A protein surface made largely of loops poses a mixed problem for a binder. Exposed backbone groups and polar side chains need new hydrogen-bond partners when they give up water, while the nonpolar groups between them call for a close fit. The site considered here, on the electron carrier cytochrome c-552 of Thermus thermophilus, was of this kind, and the binder was a nanobody of 123 residues.

The target sequence: QADGAKIYAQCAGCHQQNGQGIPGAFPPLAGHVAEILAKEGGREYLILVLLYGLQGQIEVKGMKYNGVMSSFAQLKDEEIAAVLNHIATAWGDAKKVKGFKPFTAEEVKKLRAKKLTPQQVLAERKKLGLK

The starting nanobody: ELQLVESGGGLVQAGGSLTVSCAASGFTISDYIMGWSRQAPGKERELVAAIVTSGSIGYADTVKGRFTISRDNAKNTLYLQMNSLKPEDTAMYYCAALDPYLPPGKKYGFQYWGQGTQVTVSG

The two are predicted to dock like this:
Amino acid sequence: QADGAKIYAQCAGCHQQNGQGIPGAFPPLAGHVAEILAKEGGREYLILVLLYGLQGQIEVKGMKYNGVMSSFAQLKDEEIAAVLNHIATAWGDAKKVKGFKPFTAEEVKKLRAKKLTPQQVLAERKKLGLK
Amino acid sequence: ELQLVESGGGLVQAGGSLTVSCAASGFTISDYIMGWSRQAPGKERELVAAIVTSGSIGYADTVKGRFTISRDNAKNTLYLQMNSLKPEDTAMYYCAALDPYLPPGKKYGFQYWGQGTQVTVSG
Repeated sequence: QADGAKIYAQCAGCHQQNGQGIPGAFPPLAGHVAEILAKEGGREYLILVLLYGLQGQIEVKGMKYNGVMSSFAQLKDEEIAAVLNHIATAWGDAKKVKGFKPFTAEEVKKLRAKKLTPQQVLAERKKLGLK
Repeated sequence: ELQLVESGGGLVQAGGSLTVSCAASGFTISDYIMGWSRQAPGKERELVAAIVTSGSIGYADTVKGRFTISRDNAKNTLYLQMNSLKPEDTAMYYCAALDPYLPPGKKYGFQYWGQGTQVTVSG
């Protein structure tokens, strides 16, 4: 079974072990994942970010970020689910979301067929009402 | 073929300043996310500063206000100016590059690393 914490080590170079990112360069995950998960479609958006990357300007906790996050599509479906479960739980985000259920490889498999560009993933973020 | 070579490290007194540089070859630094990481003995590697392809810059809280990252695209060189140095800044400083479109078969995160330059801050 995939180890989400071990896989997260690849993300920690940018988002840091504490999920706080580097303000101005890499947005925080801690606290923001809860905001995303509170939106209908937020789970799918998080999966799409890992599958297809994210490019363009976003705002997180009042700060603008304008860059590119790489696709992690080379990870297996179970590995993507595992790292998302780590991200959702490591800093208390899942506790802020009523009815949180772990991500599954099946959810990832379903979305792998969409074949979005990183700019289209930004559009999905906007559809959720996120900046 | 892609290479990053750091230089400019040394011994410096607490409160002093030092600039380290990273000469890049085999790629254009403005096409990559560039960063400076450091590793003190017995500690995990820490990203202290980064400049992304759009030119936006970020700093870790531990160095914010004291360190300045910059790049000179004509010289294909990345810099880290370190002011108000403290003994806890003592570390090997590594230049790193990340292809945001991640070539197939490469590890995710920063893919390219220099050999490092030692910065030692004496109290």

All structures and binding effects were evaluated by computation, and none was measured. Residues are numbered sequentially along each chain, without an antibody numbering scheme.

In the starting complex, the target's Phe26 was surrounded by the binder's Ile33 in CDR1, Leu47 in the framework and Ala50 in CDR2. Leu47 also lay against target Ile22. Further along CDR2, Val52 met target Ala25, and Ser54 formed a hydrogen bond to the backbone of target Asn66. In CDR3, Pro100 and Tyr101 rested on target Val68 and made hydrogen bonds to target Ser70 and Gln55, respectively, while Tyr108 covered target Gln10, Phe72, Gln74 and Leu75. Each step was made on the best design so far, called the parent.

The first step combined S56T and I57T in CDR2 with K107R in CDR3, and made predicted binding weaker. Both threonines only grazed the target loop around Gly24, and position 107 still had no stable partner. Elsewhere, binder Tyr108 gained contacts with target Met69 and Ser70, but the binder lost its Ser54 hydrogen bond and the packing of Ala50 and Pro100. These indirect losses may have outweighed the gain, and the parent was retained.

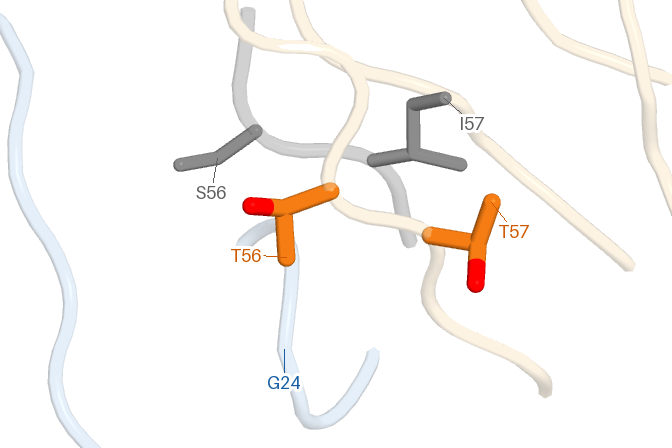
I57T and S56T near target Gly24, with old side chains in gray, new ones in orange and target residues in blue. The close-ups each come from a single predicted structure, whose polar contacts are dashed; the description keeps to bonds found in a majority of the models.

According to the prediction, the CDR2 substitutions T53V, S54D and G58A made the binder far worse at holding the target. The nanobody adopted a different pose, in which Val53 remained unengaged and Ala58 brushed target Ala25 and Phe26. Asp54 lost the bond to target Asn66, plausibly because a carboxylate cannot donate a hydrogen bond as serine does. The added methyl at position 58 may also have crowded the target loop, but the effects could not be separated.

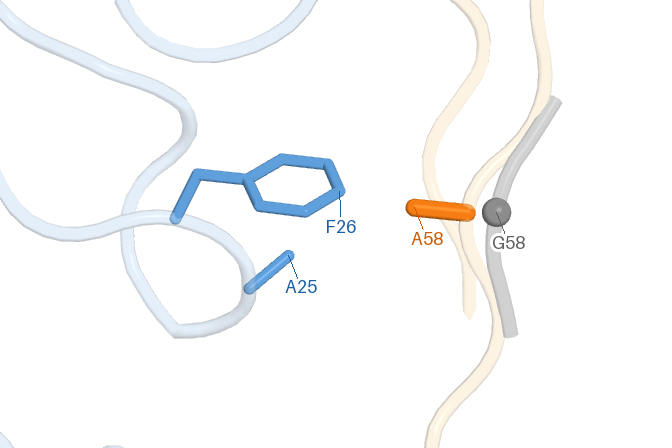
G58A with target Ala25 and Phe26, the old binder superimposed on the new pose.

From what the model said, L102T in CDR3 likely enhanced binding. Threonine, like leucine, only skimmed target Ser70, so the differences lay elsewhere. Binder Pro104 settled against target Ser70 and Phe72, and the Leu47 backbone bonded to target Gln16, while binder Tyr108 released target Gln10 and Phe72. The smaller, more polar residue may have allowed CDR3 to seat differently. This design became the parent.

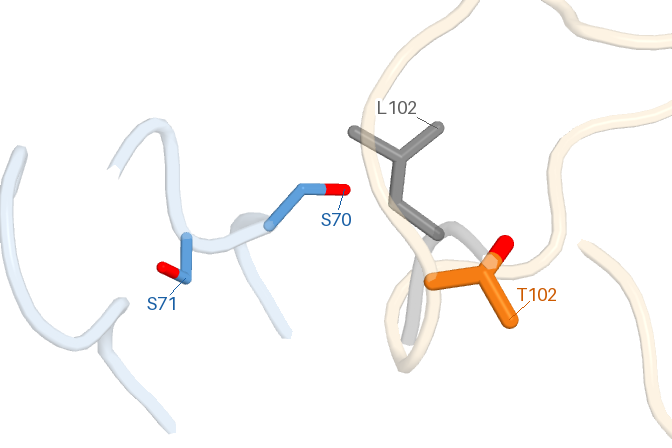
L102T beside target Ser70 and Ser71.

The expected effect on affinity of S30I, I57T and G105S, one in each CDR, was slightly beneficial. Ile30 had no lasting contact, and Thr57 and Ser105 stayed at the fringe of the interface. The backbones of binder Thr102 and Pro104 gained hydrogen bonds to target Ser70 and Gln10, respectively, while the binder lost the backbone bonds of Leu47 and Pro100 and a contact between its Val52 and target Phe26. This exchange singled out no substitution, and all three were carried forward.

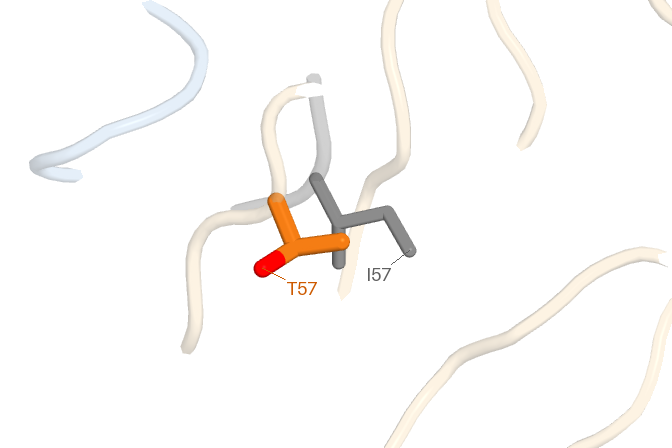
I57T in CDR2, with no target residue near enough to be drawn.

Introducing S56L in CDR2 with P100W and P104Q in CDR3 made computed binding far weaker, and the nanobody could no longer be placed reliably. In the parent, Pro100 had rested on target Val68 and Pro104 on target Phe72. Proline restricts the backbone as well as offering a compact nonpolar surface, so replacing both may have disorganized the loop, although Leu56 could have contributed.

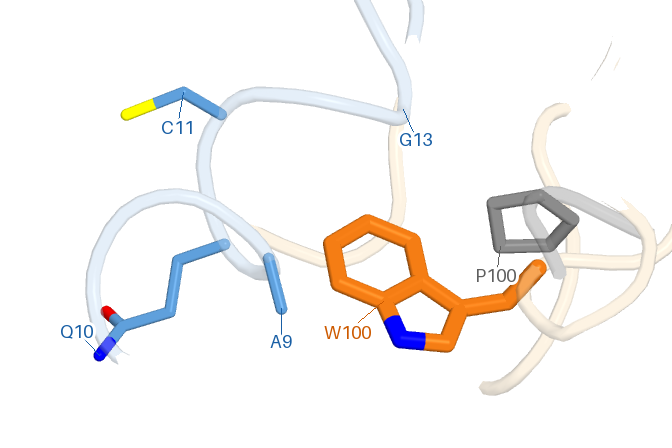
P100W with target Ala9, Gln10, Cys11 and Gly13, the old binder superimposed on the new pose.

P103L in CDR3 was predicted to leave the binder worse at holding the target. Leucine kept the proline's contacts with target Phe72 and Gln74 and also reached Gln10, and the binder's Pro100 backbone bonded to target Ser70. The contacts therefore did not explain the result, and a loss of loop rigidity was one possible cause.

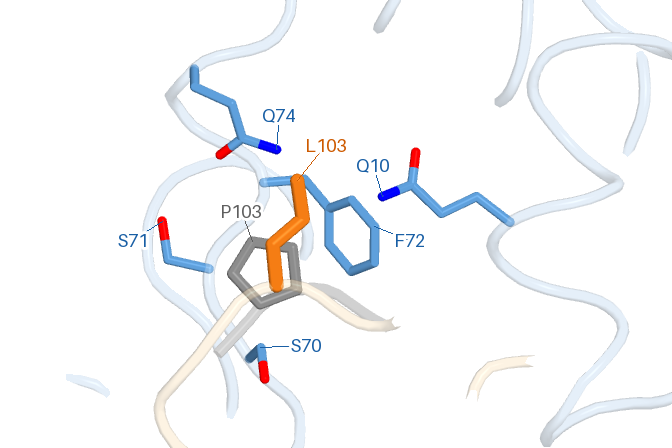
P103L among target Gln10, Ser70, Ser71, Phe72 and Gln74.

The model suggested that Y101K, T102K and S105R, all in CDR3, likely diminished binding. Lys101 kept neither the tyrosine's hydrogen bond to target Gln55 nor its packing on Val68. Lys102 preserved the backbone bond to target Ser70, and Arg105 only brushed target Ala9 and Gln10. Backbone bonds were gained at binder Pro100 and Lys107 and lost at Pro104. Removal of the aromatic ring was a plausible cause, as was the cluster of added positive charge.

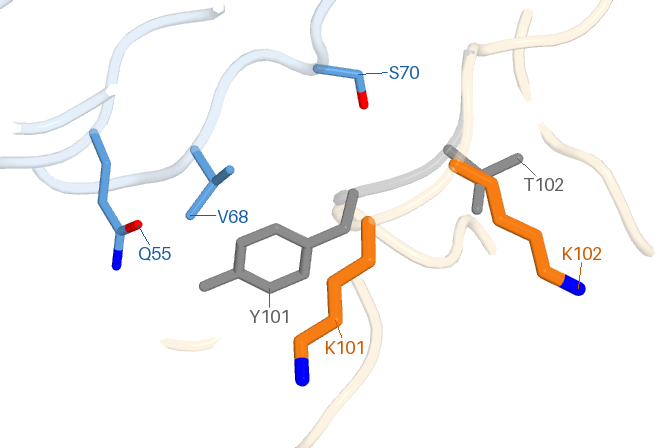
Y101K and T102K with target Gln55, Val68 and Ser70.

For S56V alone, the modelled effect on affinity was detrimental. Valine packed against target Gly24, which this CDR2 serine had scarcely reached. The binder also gained contacts through Leu47, Leu98 and Pro100, but lost the bond from its Pro104 backbone to target Gln10. The contacts offered no clear explanation, though a branched, nonpolar group may have been a poor neighbor for exposed target backbone.

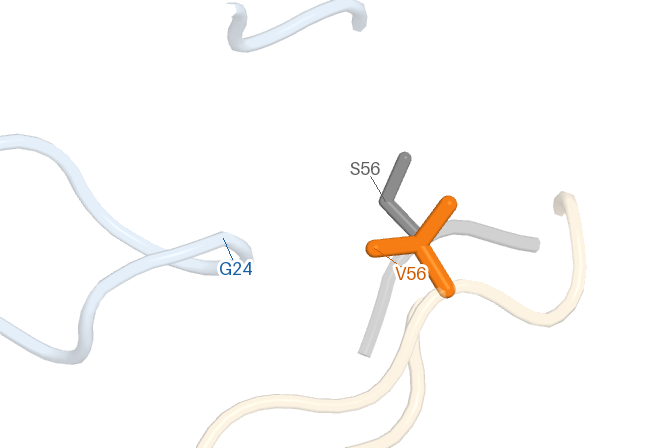
S56V next to target Gly24.

The single substitution Y101V made predicted binding far weaker. Valine gave up target Gln55 and Val68 and merely grazed Ser70. Binder Leu47 also left target Ile22, and Pro104 lost its backbone bond, while new contacts at binder Pro100, Pro103 and Phe110 did not compensate. This step isolated the importance of the tyrosine, whose reach and hydroxyl a short aliphatic side chain presumably could not replace.

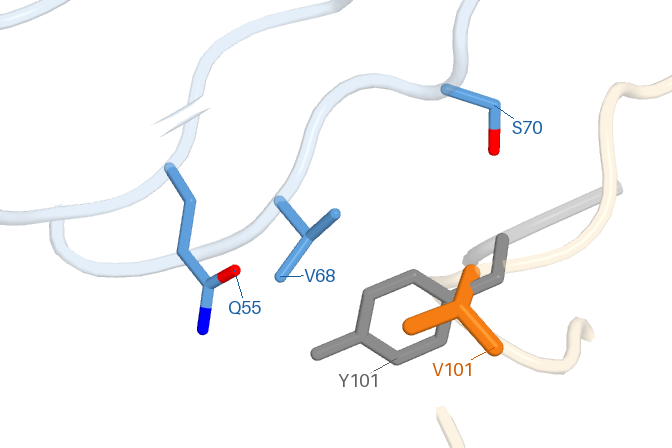
Y101V with target Gln55, Val68 and Ser70.

According to the prediction, S54G in CDR2 with T102R and K106T in CDR3 loosened the binder's hold on the target. Arg102 kept the backbone bond to target Ser70, and Thr106 lay against target Gln10 as lysine had. Gly54, lacking a hydroxyl, lost the hydrogen bond to target Asn66. That loss was a reasonable suspect, although the contacts of binder Leu47 with target Ile22 and of binder Pro104 with target Gln10 also disappeared.

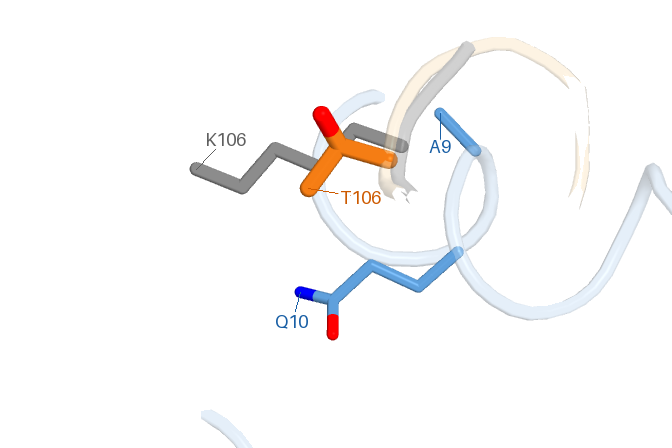
K106T beside target Ala9 and Gln10.

By the model's account, L98M and Q111H in CDR3 likely enhanced binding slightly. Met98 packed against target Cys14, a helical residue that leucine had hardly touched, whereas His111, like the glutamine before it, had no consistent partner. The longer, flexible thioether seemed the likelier source of the gain, though it was not tested alone. Both substitutions passed into the parent.

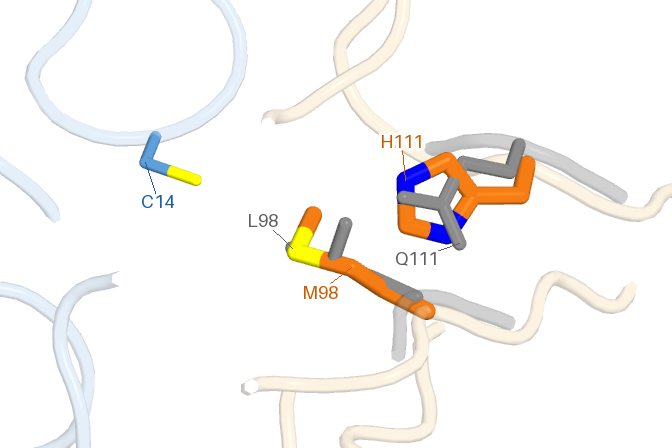
L98M and Q111H with target Cys14.

The computed effect on affinity of Y101N, T102L and K106P in CDR3 was strongly detrimental. Asn101 lost target Gln55 and Val68, and Pro106 largely withdrew from target Gln10. Binder Leu102 and Pro100 made backbone bonds to target Ser70, but Pro100 no longer packed on target Val68, nor Ser54 on target Asn66. The result fitted the idea that a short polar group could not stand in for the ring, although the new proline and the reversal of L102T may have added to the cost.

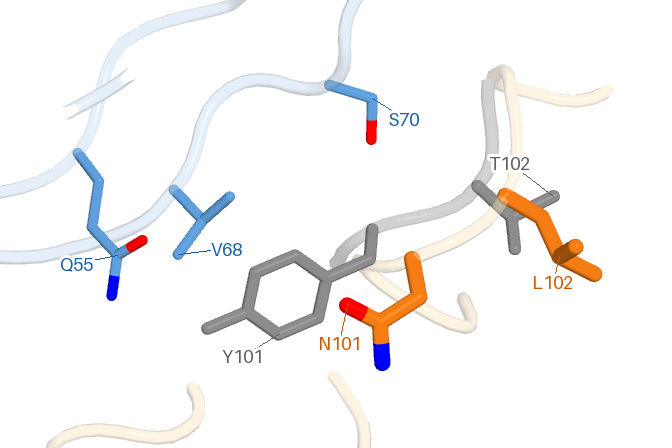
Y101N and T102L with target Gln55, Val68 and Ser70.

Y101W left predicted binding about the same. Tryptophan kept the contact with target Val68 and packed against Gln55 in place of the hydrogen bond. Its broader ring apparently made up for the missing hydroxyl, which suggested that this particular bond was dispensable. The parent kept its tyrosine.

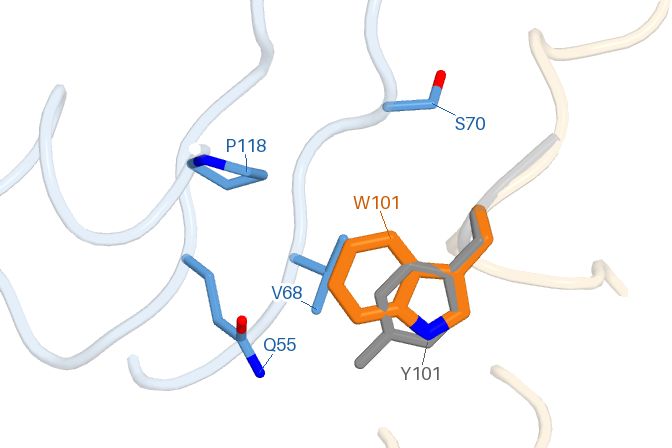
Y101W among target Gln55, Val68, Ser70 and Pro118.

In the prediction, G58L in CDR2 made the binder far worse at holding the target, and no reliable binding arrangement emerged. The glycine had lain lightly along the target loop from Ile22 to Ala25. It may have left no room for a side chain, or allowed a backbone shape that other residues resist. Either reading also fitted the altered pose of the earlier variant containing G58A.

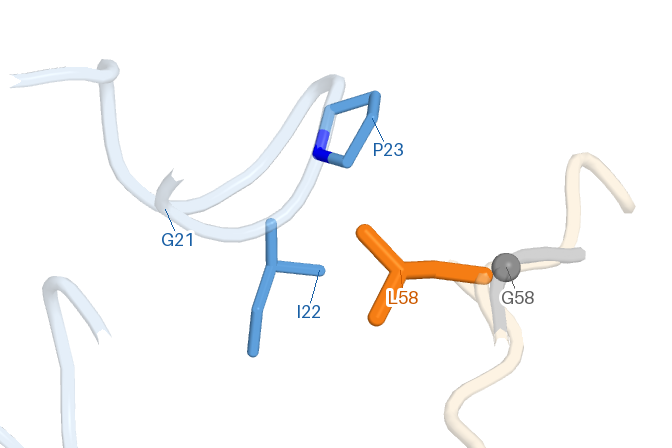
G58L with target Gly21, Ile22 and Pro23, the old binder superimposed on the new pose.

The best design overall carried S30I, I57T, L98M, L102T, G105S and Q111H. It was predicted to bind far better than the starting nanobody, and its interface was modelled with confidence.

Its sequence: ELQLVESGGGLVQAGGSLTVSCAASGFTIIDYIMGWSRQAPGKERELVAAIVTSGSTGYADTVKGRFTISRDNAKNTLYLQMNSLKPEDTAMYYCAAMDPYTPPSKKYGFHYWGQGTQVTVSG

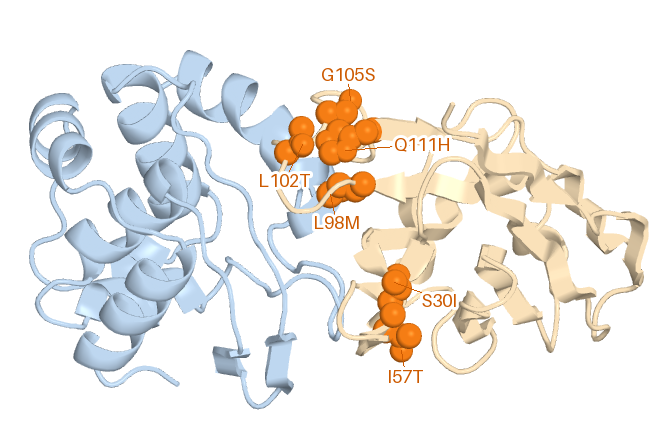
The whole final complex, with the target in pale blue, the binder in pale orange and the side chains that differ from the start as orange spheres.

For this target, the predictions favored a binder with nonpolar side chains at Ile33, Leu47, Ala50 and Val52 to cover target Ile22, Ala25 and Phe26, and a small hydrogen-bond donor, Ser54, facing the backbone of target Asn66. Binder position 101 called for a large aromatic residue, tyrosine or tryptophan, spanning target Gln55 and Val68. Around it, the preferred CDR3 kept prolines at 100, 103 and 104 against target Val68, Gln74 and Phe72, respectively, and Lys106 against target Gln10. Threonine was favored over leucine at 102 and, more tentatively, methionine at 98 beside target Cys14.

The predictions argued against a bulky replacement for binder Gly58, a nonaromatic residue at 101, valine at 56 and leucine at 103. Replacing Ser54 also looked unfavorable, though it was tried only in combination. Added contact alone was a poor guide, and the predictions often favored keeping the small or rigid residues that probably shaped the binding loops.